Interviewer: A tyrosine sits in this site among leucines and a run of arginines. What protein does it belong to?

Designer: A ribosomal protein/NADH dehydrogenase domain-containing protein from Endogonaceae, possibly just one domain of it. Every structure and binding outcome here is computed, not measured.

Interviewer: The target sequence is: MSKTALLERLTTGLGATKINPSVRKVSLVYSFKGKHNCMGAKHFRRRNLPRLRYANPSVEFIVTKSQVETIVPTLTIEFADETKKVFEVPRMRSEAICRQLLEVAAAESM

The starting design, a 67-residue minibinder, is: SESHFSPKEREKIQEYRKTLLAVYLDDAAKAKSPEEAAIIARNFADYGQQEIKELKEELEAARKANQ

Predicted structure:
Amino acid sequence: MSKTALLERLTTGLGATKINPSVRKVSLVYSFKGKHNCMGAKHFRRRNLPRLRYANPSVEFIVTKSQVETIVPTLTIEFADETKKVFEVPRMRSEAICRQLLEVAAAESM
Amino acid sequence: SESHFSPKEREKIQEYRKTLLAVYLDDAAKAKSPEEAAIIARNFADYGQQEIKELKEELEAARKANQ
């Protein structure tokens, strides 16, 4: 894969956008043993998250993979004022997870 | 660690590592602070490891499909 092709992948599609600068950290927890419950979270990590990381270099994106099959996959958004918003995302499609993040992380006036 | 891959397969892996590094260096050059540079470095280390793992899996699958 060429540098140009990789940049195209990182700069186009759902998640290739700036988010609210008040977001400090985004955390995703899922189980690689979690089957249907975690499939959307796994795809979100693979498809959408790299775009978000590339577009938002000041935001820390943390991924934790668990061996525990019964873990409820969870998306947590931490803001600069230390408030947190927590979303359980079991059986959600990757696109829905990404839209949930973007809705919560939208700029105030947007 | 990659000794079970053919020379052509190792060349593909190495080429992709170079491509990932090139994208990282462009992104890192835009860092506005040491803290941002550290975040960029961590994000690309995680992303690059995932991408190399997936390329290795694709190469192994292609080998099986061609047998």

How do they meet?

Designer: The binder's first helix lies against the target's M1, K3, L6, L7 and Y54. Its second faces the target's R9, R45, R46, R53 and the loop around P57. Each step changes the binder and is compared with the incumbent, the best design so far.

Interviewer: Start with Q50L. The binder's Q50 hydrogen-bonds to the target's R45. Which way does predicted binding move?

Designer: Downward, so the starting design stays. Leucine packs against R45 but cannot hydrogen-bond to it, and the arginine probably prefers a polar partner.

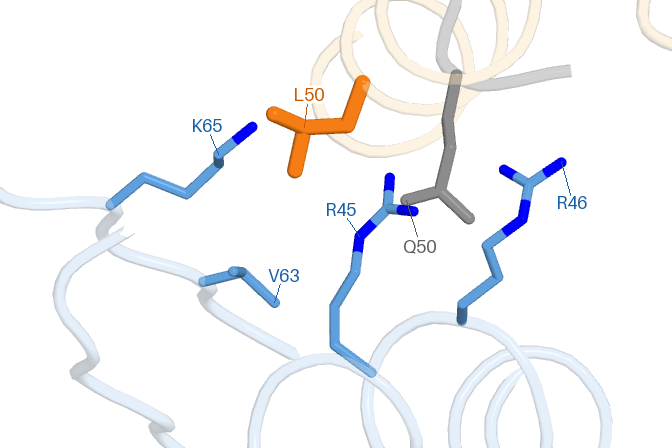
Q50L near the target's R45 and R46, with the old side chain gray, the new one orange and target residues blue. Throughout, dashed lines are the polar contacts of just the one model drawn; the description keeps to bonds found in a majority of the models.

Interviewer: Next is R42P/E54Q. The old residues form salt bridges with the target's E60 and R46, respectively. Would dropping it from the panel mean missing a better binder?

Designer: No, predicted binding declines sharply, and no reliable pose emerges. Both charges disappear, and proline tends to disrupt a helix, but I can't apportion the blame.

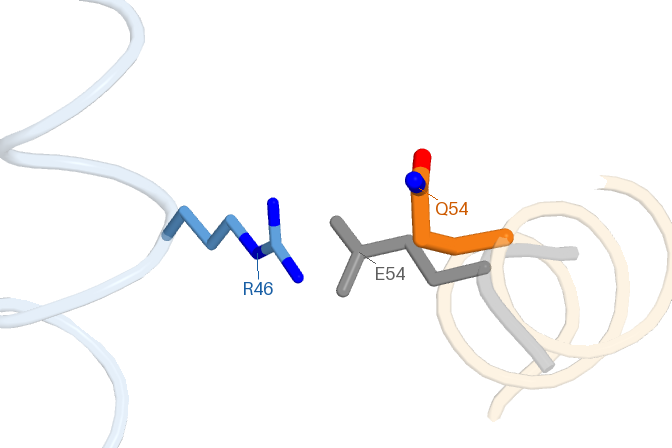
E54Q beside the target's R46, with the variant laid onto the earlier pose.

Interviewer: In V23W/N43W, the valine touches the target's L6 and L7, and the asparagine its R53. Tighter or looser?

Designer: Much looser in the prediction, with no trustworthy placement. Either tryptophan, or both, may be too bulky for the space.

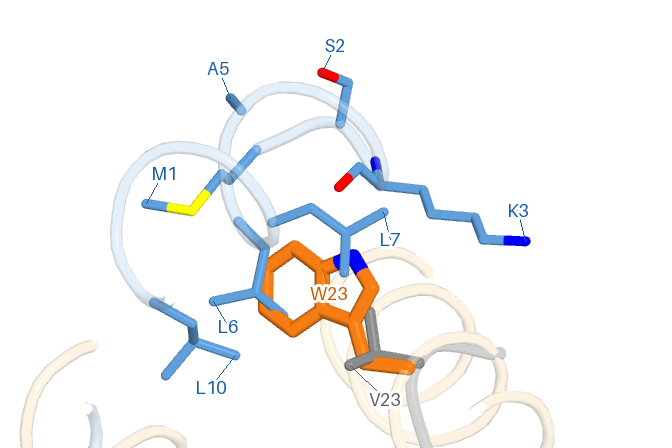
V23W overlaid on the earlier pose, near the target's K3, L6 and L7.

Interviewer: Now Y16R/D27Q, where the tyrosine rests on the target's M1 and the aspartate on its Y54. What direction?

Designer: Strongly upward, by prediction, and this becomes the incumbent. R16 still touches M1, though it brings a like charge near the target's R9. Q27 keeps the Y54 contact and adds a hydrogen bond to its backbone, which glutamine's amide can donate and aspartate cannot. The binder's V23 also reaches Y54, and its I39 and N43 engage the target's loop. The new bond is a plausible cause, but the changes arrive together.

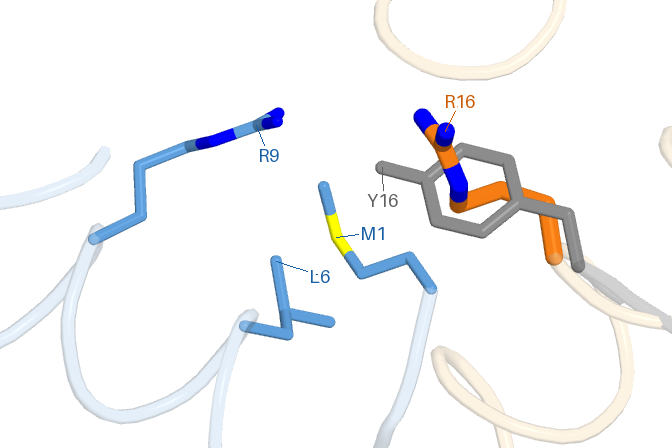
Y16R with the target's M1, L6 and R9.

Interviewer: E36L/E51K replaces a glutamate lying on the target's P57 and another paired with its R9. Should it stay on the panel?

Designer: No, expected binding falls steeply and the pose becomes uncertain. Lysine facing an arginine could turn attraction into repulsion, although the leucine may contribute.

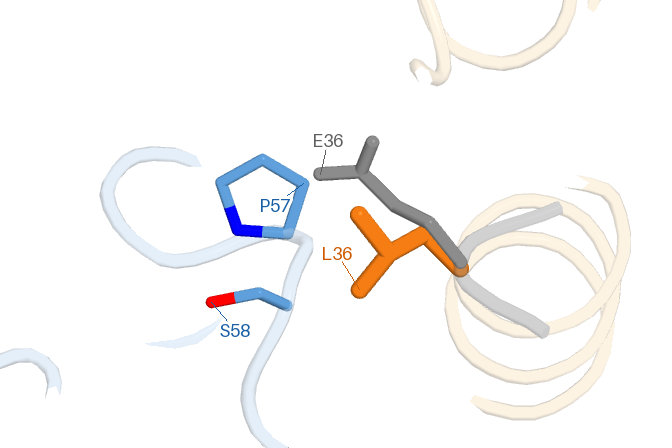
E36L superposed on the earlier pose, by the target's P57 and S58.

Interviewer: Take V23H. Valine now nestles against the target's L6, L7 and Y54. Tighter or looser?

Designer: Far looser, as modelled. Histidine touches L6, L10 and Y54 but leaves L7, and the binder's L20 loses L6. This greasy patch seems to suit a compact nonpolar side chain better than a larger polar ring.

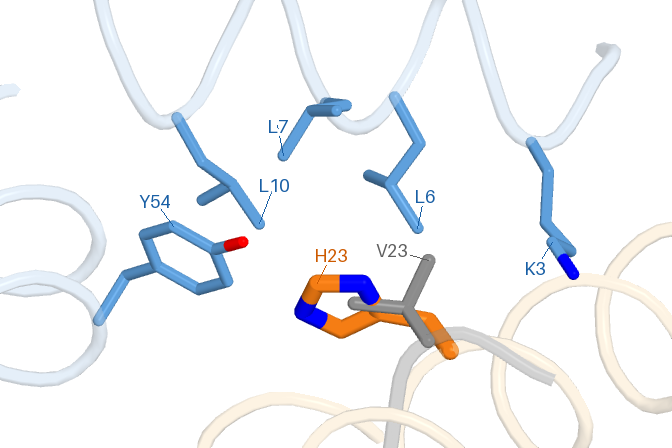
V23H among the target's L6, L7, L10 and Y54.

Interviewer: With R42N/N43E, the arginine pairs with the target's E60, while the old asparagine touches its R53 and bonds to the backbone of V59 and F61. Any shift?

Designer: No real predicted change, so the incumbent holds. N42 has no lasting contact, while E43 forms a salt bridge with R53 and keeps the F61 bond. The new ion pair may offset the lost one.

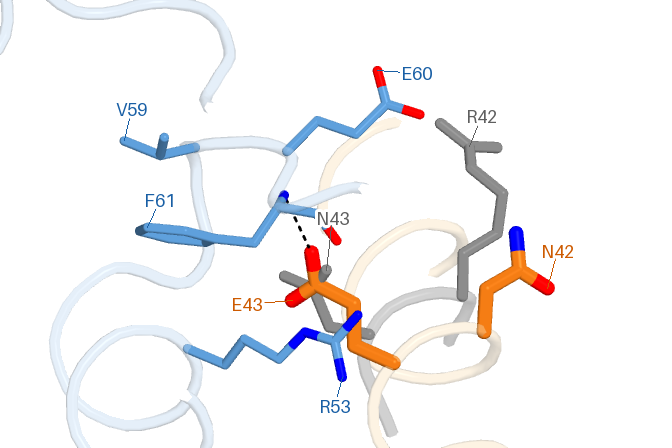
R42N/N43E with the target's R53, V59, E60 and F61.

Interviewer: Then R16M. The arginine lies on the target's M1, close to its R9. Would I miss a better binder by skipping it?

Designer: No, it's predicted to bind about the same. Methionine keeps the M1 contact and removes the like-charge pairing, so that charge apparently matters little.

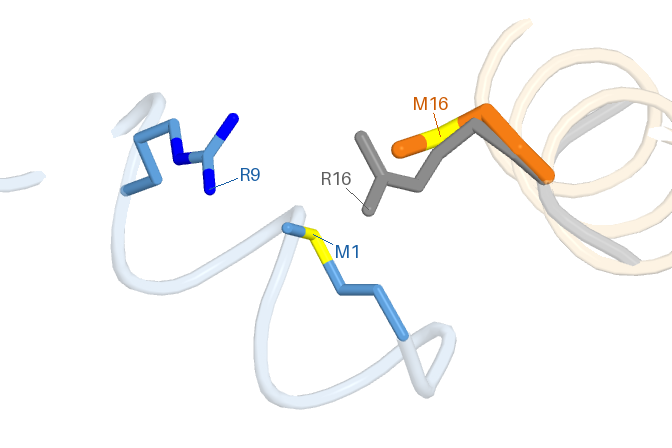
R16M beside the target's M1 and R9.

Interviewer: And E36M, at the glutamate against the target's P57. Tighter or looser?

Designer: Neither, really, in the prediction. Methionine touches both P57 and S58, to no benefit. The charge here looks dispensable, which points toward E51K in the earlier pair, though leucine isn't methionine.

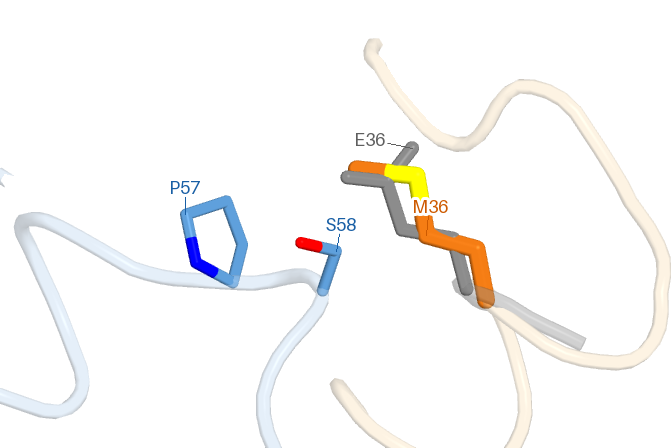
E36M next to the target's P57 and S58.

Interviewer: Consider Q50D. In the incumbent, the glutamine only grazes the target's R45 and R46. Which direction?

Designer: Upward: predicted binding improves, and Q50D joins Y16R/D27Q in the incumbent. Aspartate forms a salt bridge with R45 and packs against R46. The binder's F44 gains the target's L10 and Y54, and its N43 bonds to R53, while a few other contacts lapse. A negative charge likely suits these adjacent arginines, which also fits leucine's poorer showing.

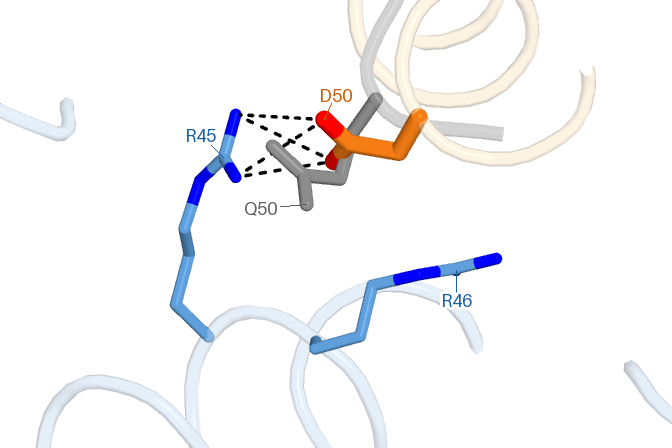
Q50D with the target's R45 and R46.

Interviewer: R42K alters the residue salt-bridged to the target's E60. Is it one to keep?

Designer: No, computed binding declines. Lysine hardly reaches E60, and the binder's I39 and F44 lose contacts too. Arginine's longer reach and broader charged tip probably matter. The earlier asparagine was tolerated here, but it came with a new salt bridge next door.

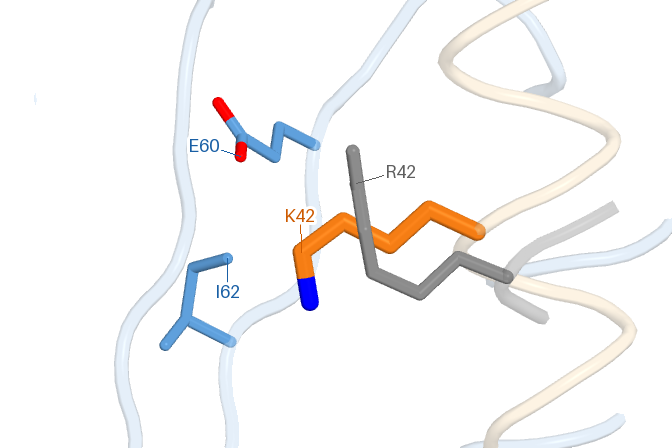
R42K near the target's E60 and I62.

Interviewer: E54D shortens a glutamate that packs and pairs with the target's R46. Tighter or looser?

Designer: Neither is predicted, so glutamate stays. Aspartate gives up the packing but keeps the salt bridge, suggesting that the charge matters more than the length.

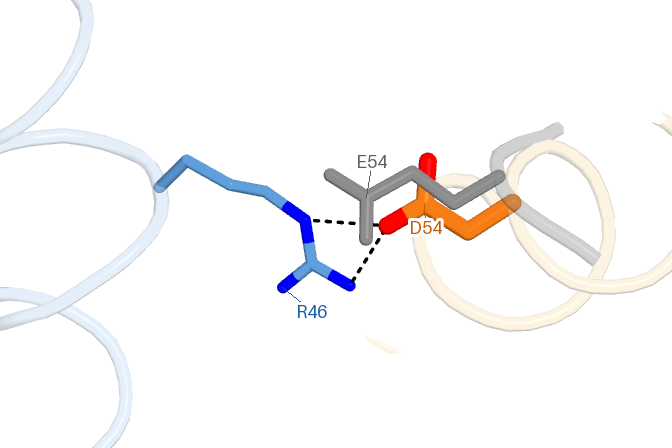
E54D facing the target's R46.

Interviewer: In E15S/E60R, E15 just brushes the target's M1, and the binder's own E60 has no stable contact. Does binding move?

Designer: The prediction is essentially level. Neither new residue holds on to the target, so both positions appear peripheral.

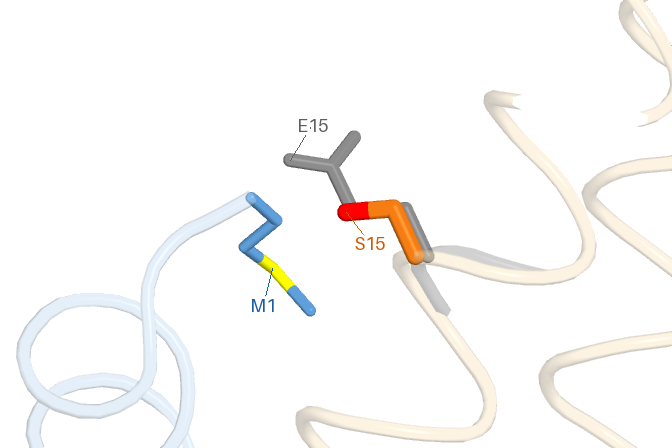
E15S near the target's M1.

Interviewer: I39T/R42K changes the isoleucine resting on the target's E60 and the arginine paired with it. Would dropping it cost me a better binder?

Designer: No, it's expected to bind less well. Threonine merely skims the target from P57 to E60, lysine scarcely meets E60, and the binder's D50 and E51 lose contacts with R46. R42K already fares worse alone, so threonine's share is unclear from this step.

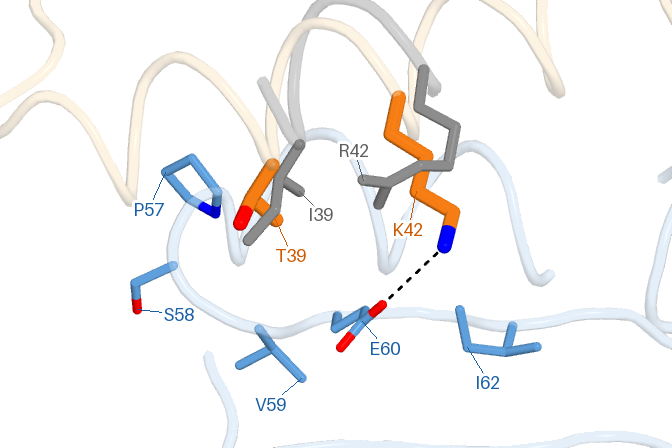
I39T/R42K along the target's P57, S58, V59 and E60.

Interviewer: What about E15S/A41R? E15 grazes the target's M1, and A41 makes no regular contact. Tighter or looser?

Designer: Much the same, as computed. Neither replacement engages the target. The binder's I39 slips off the target's E60 without evident cost.

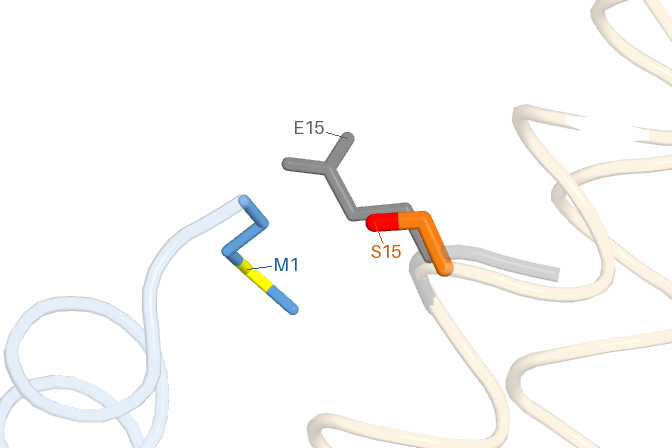
E15S, from the E15S/A41R variant, beside the target's M1.

Interviewer: For T19A/Y47F, threonine bonds to the backbone of the target's M1 and touches K3 and L6. Tyrosine sits on its L6, L10 and P50. What direction?

Designer: Neither up nor down in the prediction. Alanine touches only the target's S2, while phenylalanine retains all the tyrosine's partners. The ring seems to do the work at 47, and the threonine's hydrogen bond looks expendable, at least in this pairing.

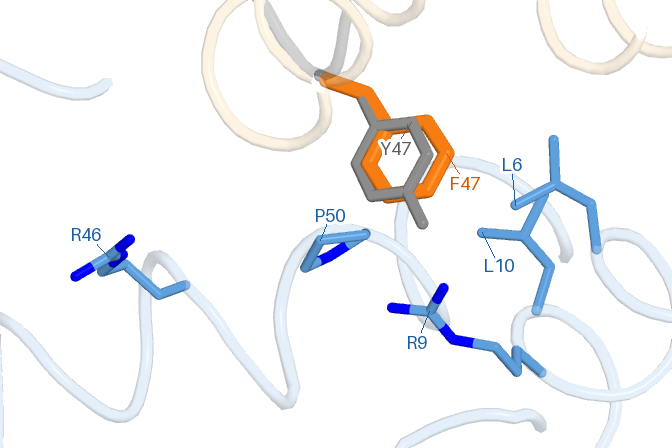
Y47F among the target's L6, L10 and P50.

Interviewer: Now I39T alone, at the isoleucine against the target's E60. Does it earn a place on the panel?

Designer: No, modelled binding weakens. Threonine makes only glancing contact with P57, V59 and E60, and the binder's F44 loses the target's L10. Isoleucine's larger nonpolar surface may help seat the helix, although its E60 contact alone can't explain this, having lapsed harmlessly with E15S/A41R.

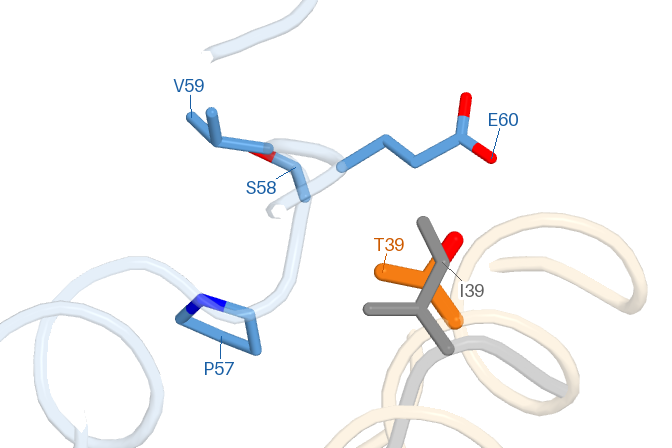
I39T by the target's P57, V59 and E60.

Interviewer: In R16Y/T19M, both old residues touch the target's M1, with arginine also near R9 and threonine against K3 and L6. Tighter or looser?

Designer: Neither, by prediction. Tyrosine lies on M1, and methionine covers M1, S2 and K3 without the hydrogen bond. Since restoring tyrosine costs nothing apparent here, D27Q probably drove the earlier gain, though it never appears as a single change.

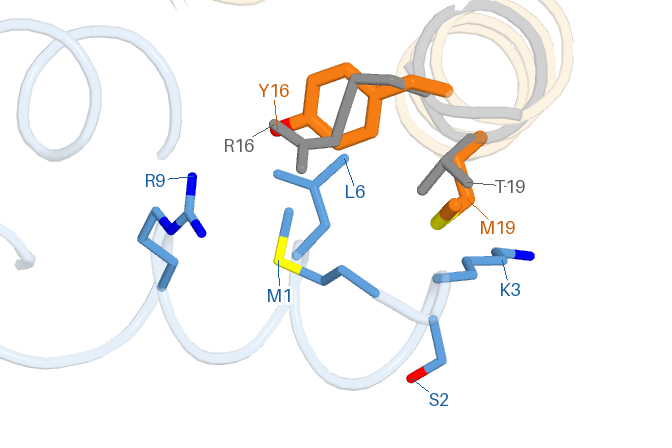
R16Y/T19M with the target's M1, S2, K3, L6 and R9.

Interviewer: Which design comes out best overall?

Designer: The one carrying Y16R/D27Q/Q50D. It has a confidently modelled interface and is predicted to bind far better than the start.

Its sequence is: SESHFSPKEREKIQERRKTLLAVYLDQAAKAKSPEEAAIIARNFADYGQDEIKELKEELEAARKANQ

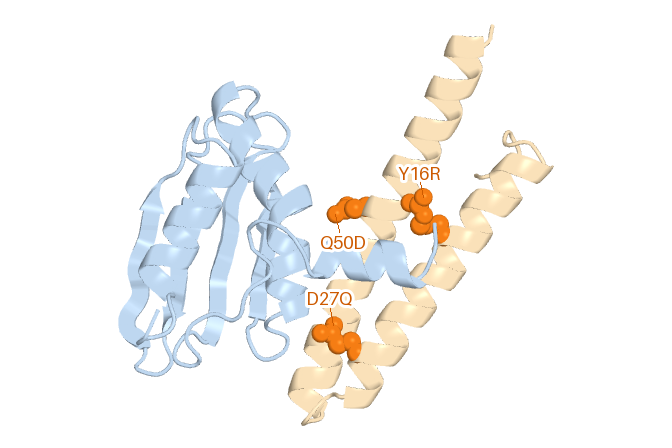
The final complex, with the target pale blue, the binder pale orange and the side chains that differ from the start as orange spheres.

Interviewer: So what does this target want from a binder?

Designer: The predictions favor a nonpolar center bordered by complementary charges. The target's L6, L7, L10, P50 and Y54 are covered by the binder's L20, a compact V23, F44 and an aromatic ring at 47. Glutamine at 27 offers a hydrogen bond to the backbone of that Y54.

Acidic binder residues meet the arginines: D46 pairs with R53, D50 with R45, E51 with R9 and R46, and either acid at 54 with R46. The clearest single gain is aspartate at 50. Against the target's E60, the predictions favor arginine at 42 with isoleucine at 39. Binder positions 15, 16, 19, 36, 41 and 60 accept some variation without gaining from it.

They disfavor histidine at 23, leucine at 50, threonine at 39 and lysine at 42. Tryptophan at 23 or 43, proline at 42 and a positive charge at 51 also look risky, though that evidence comes only from paired changes.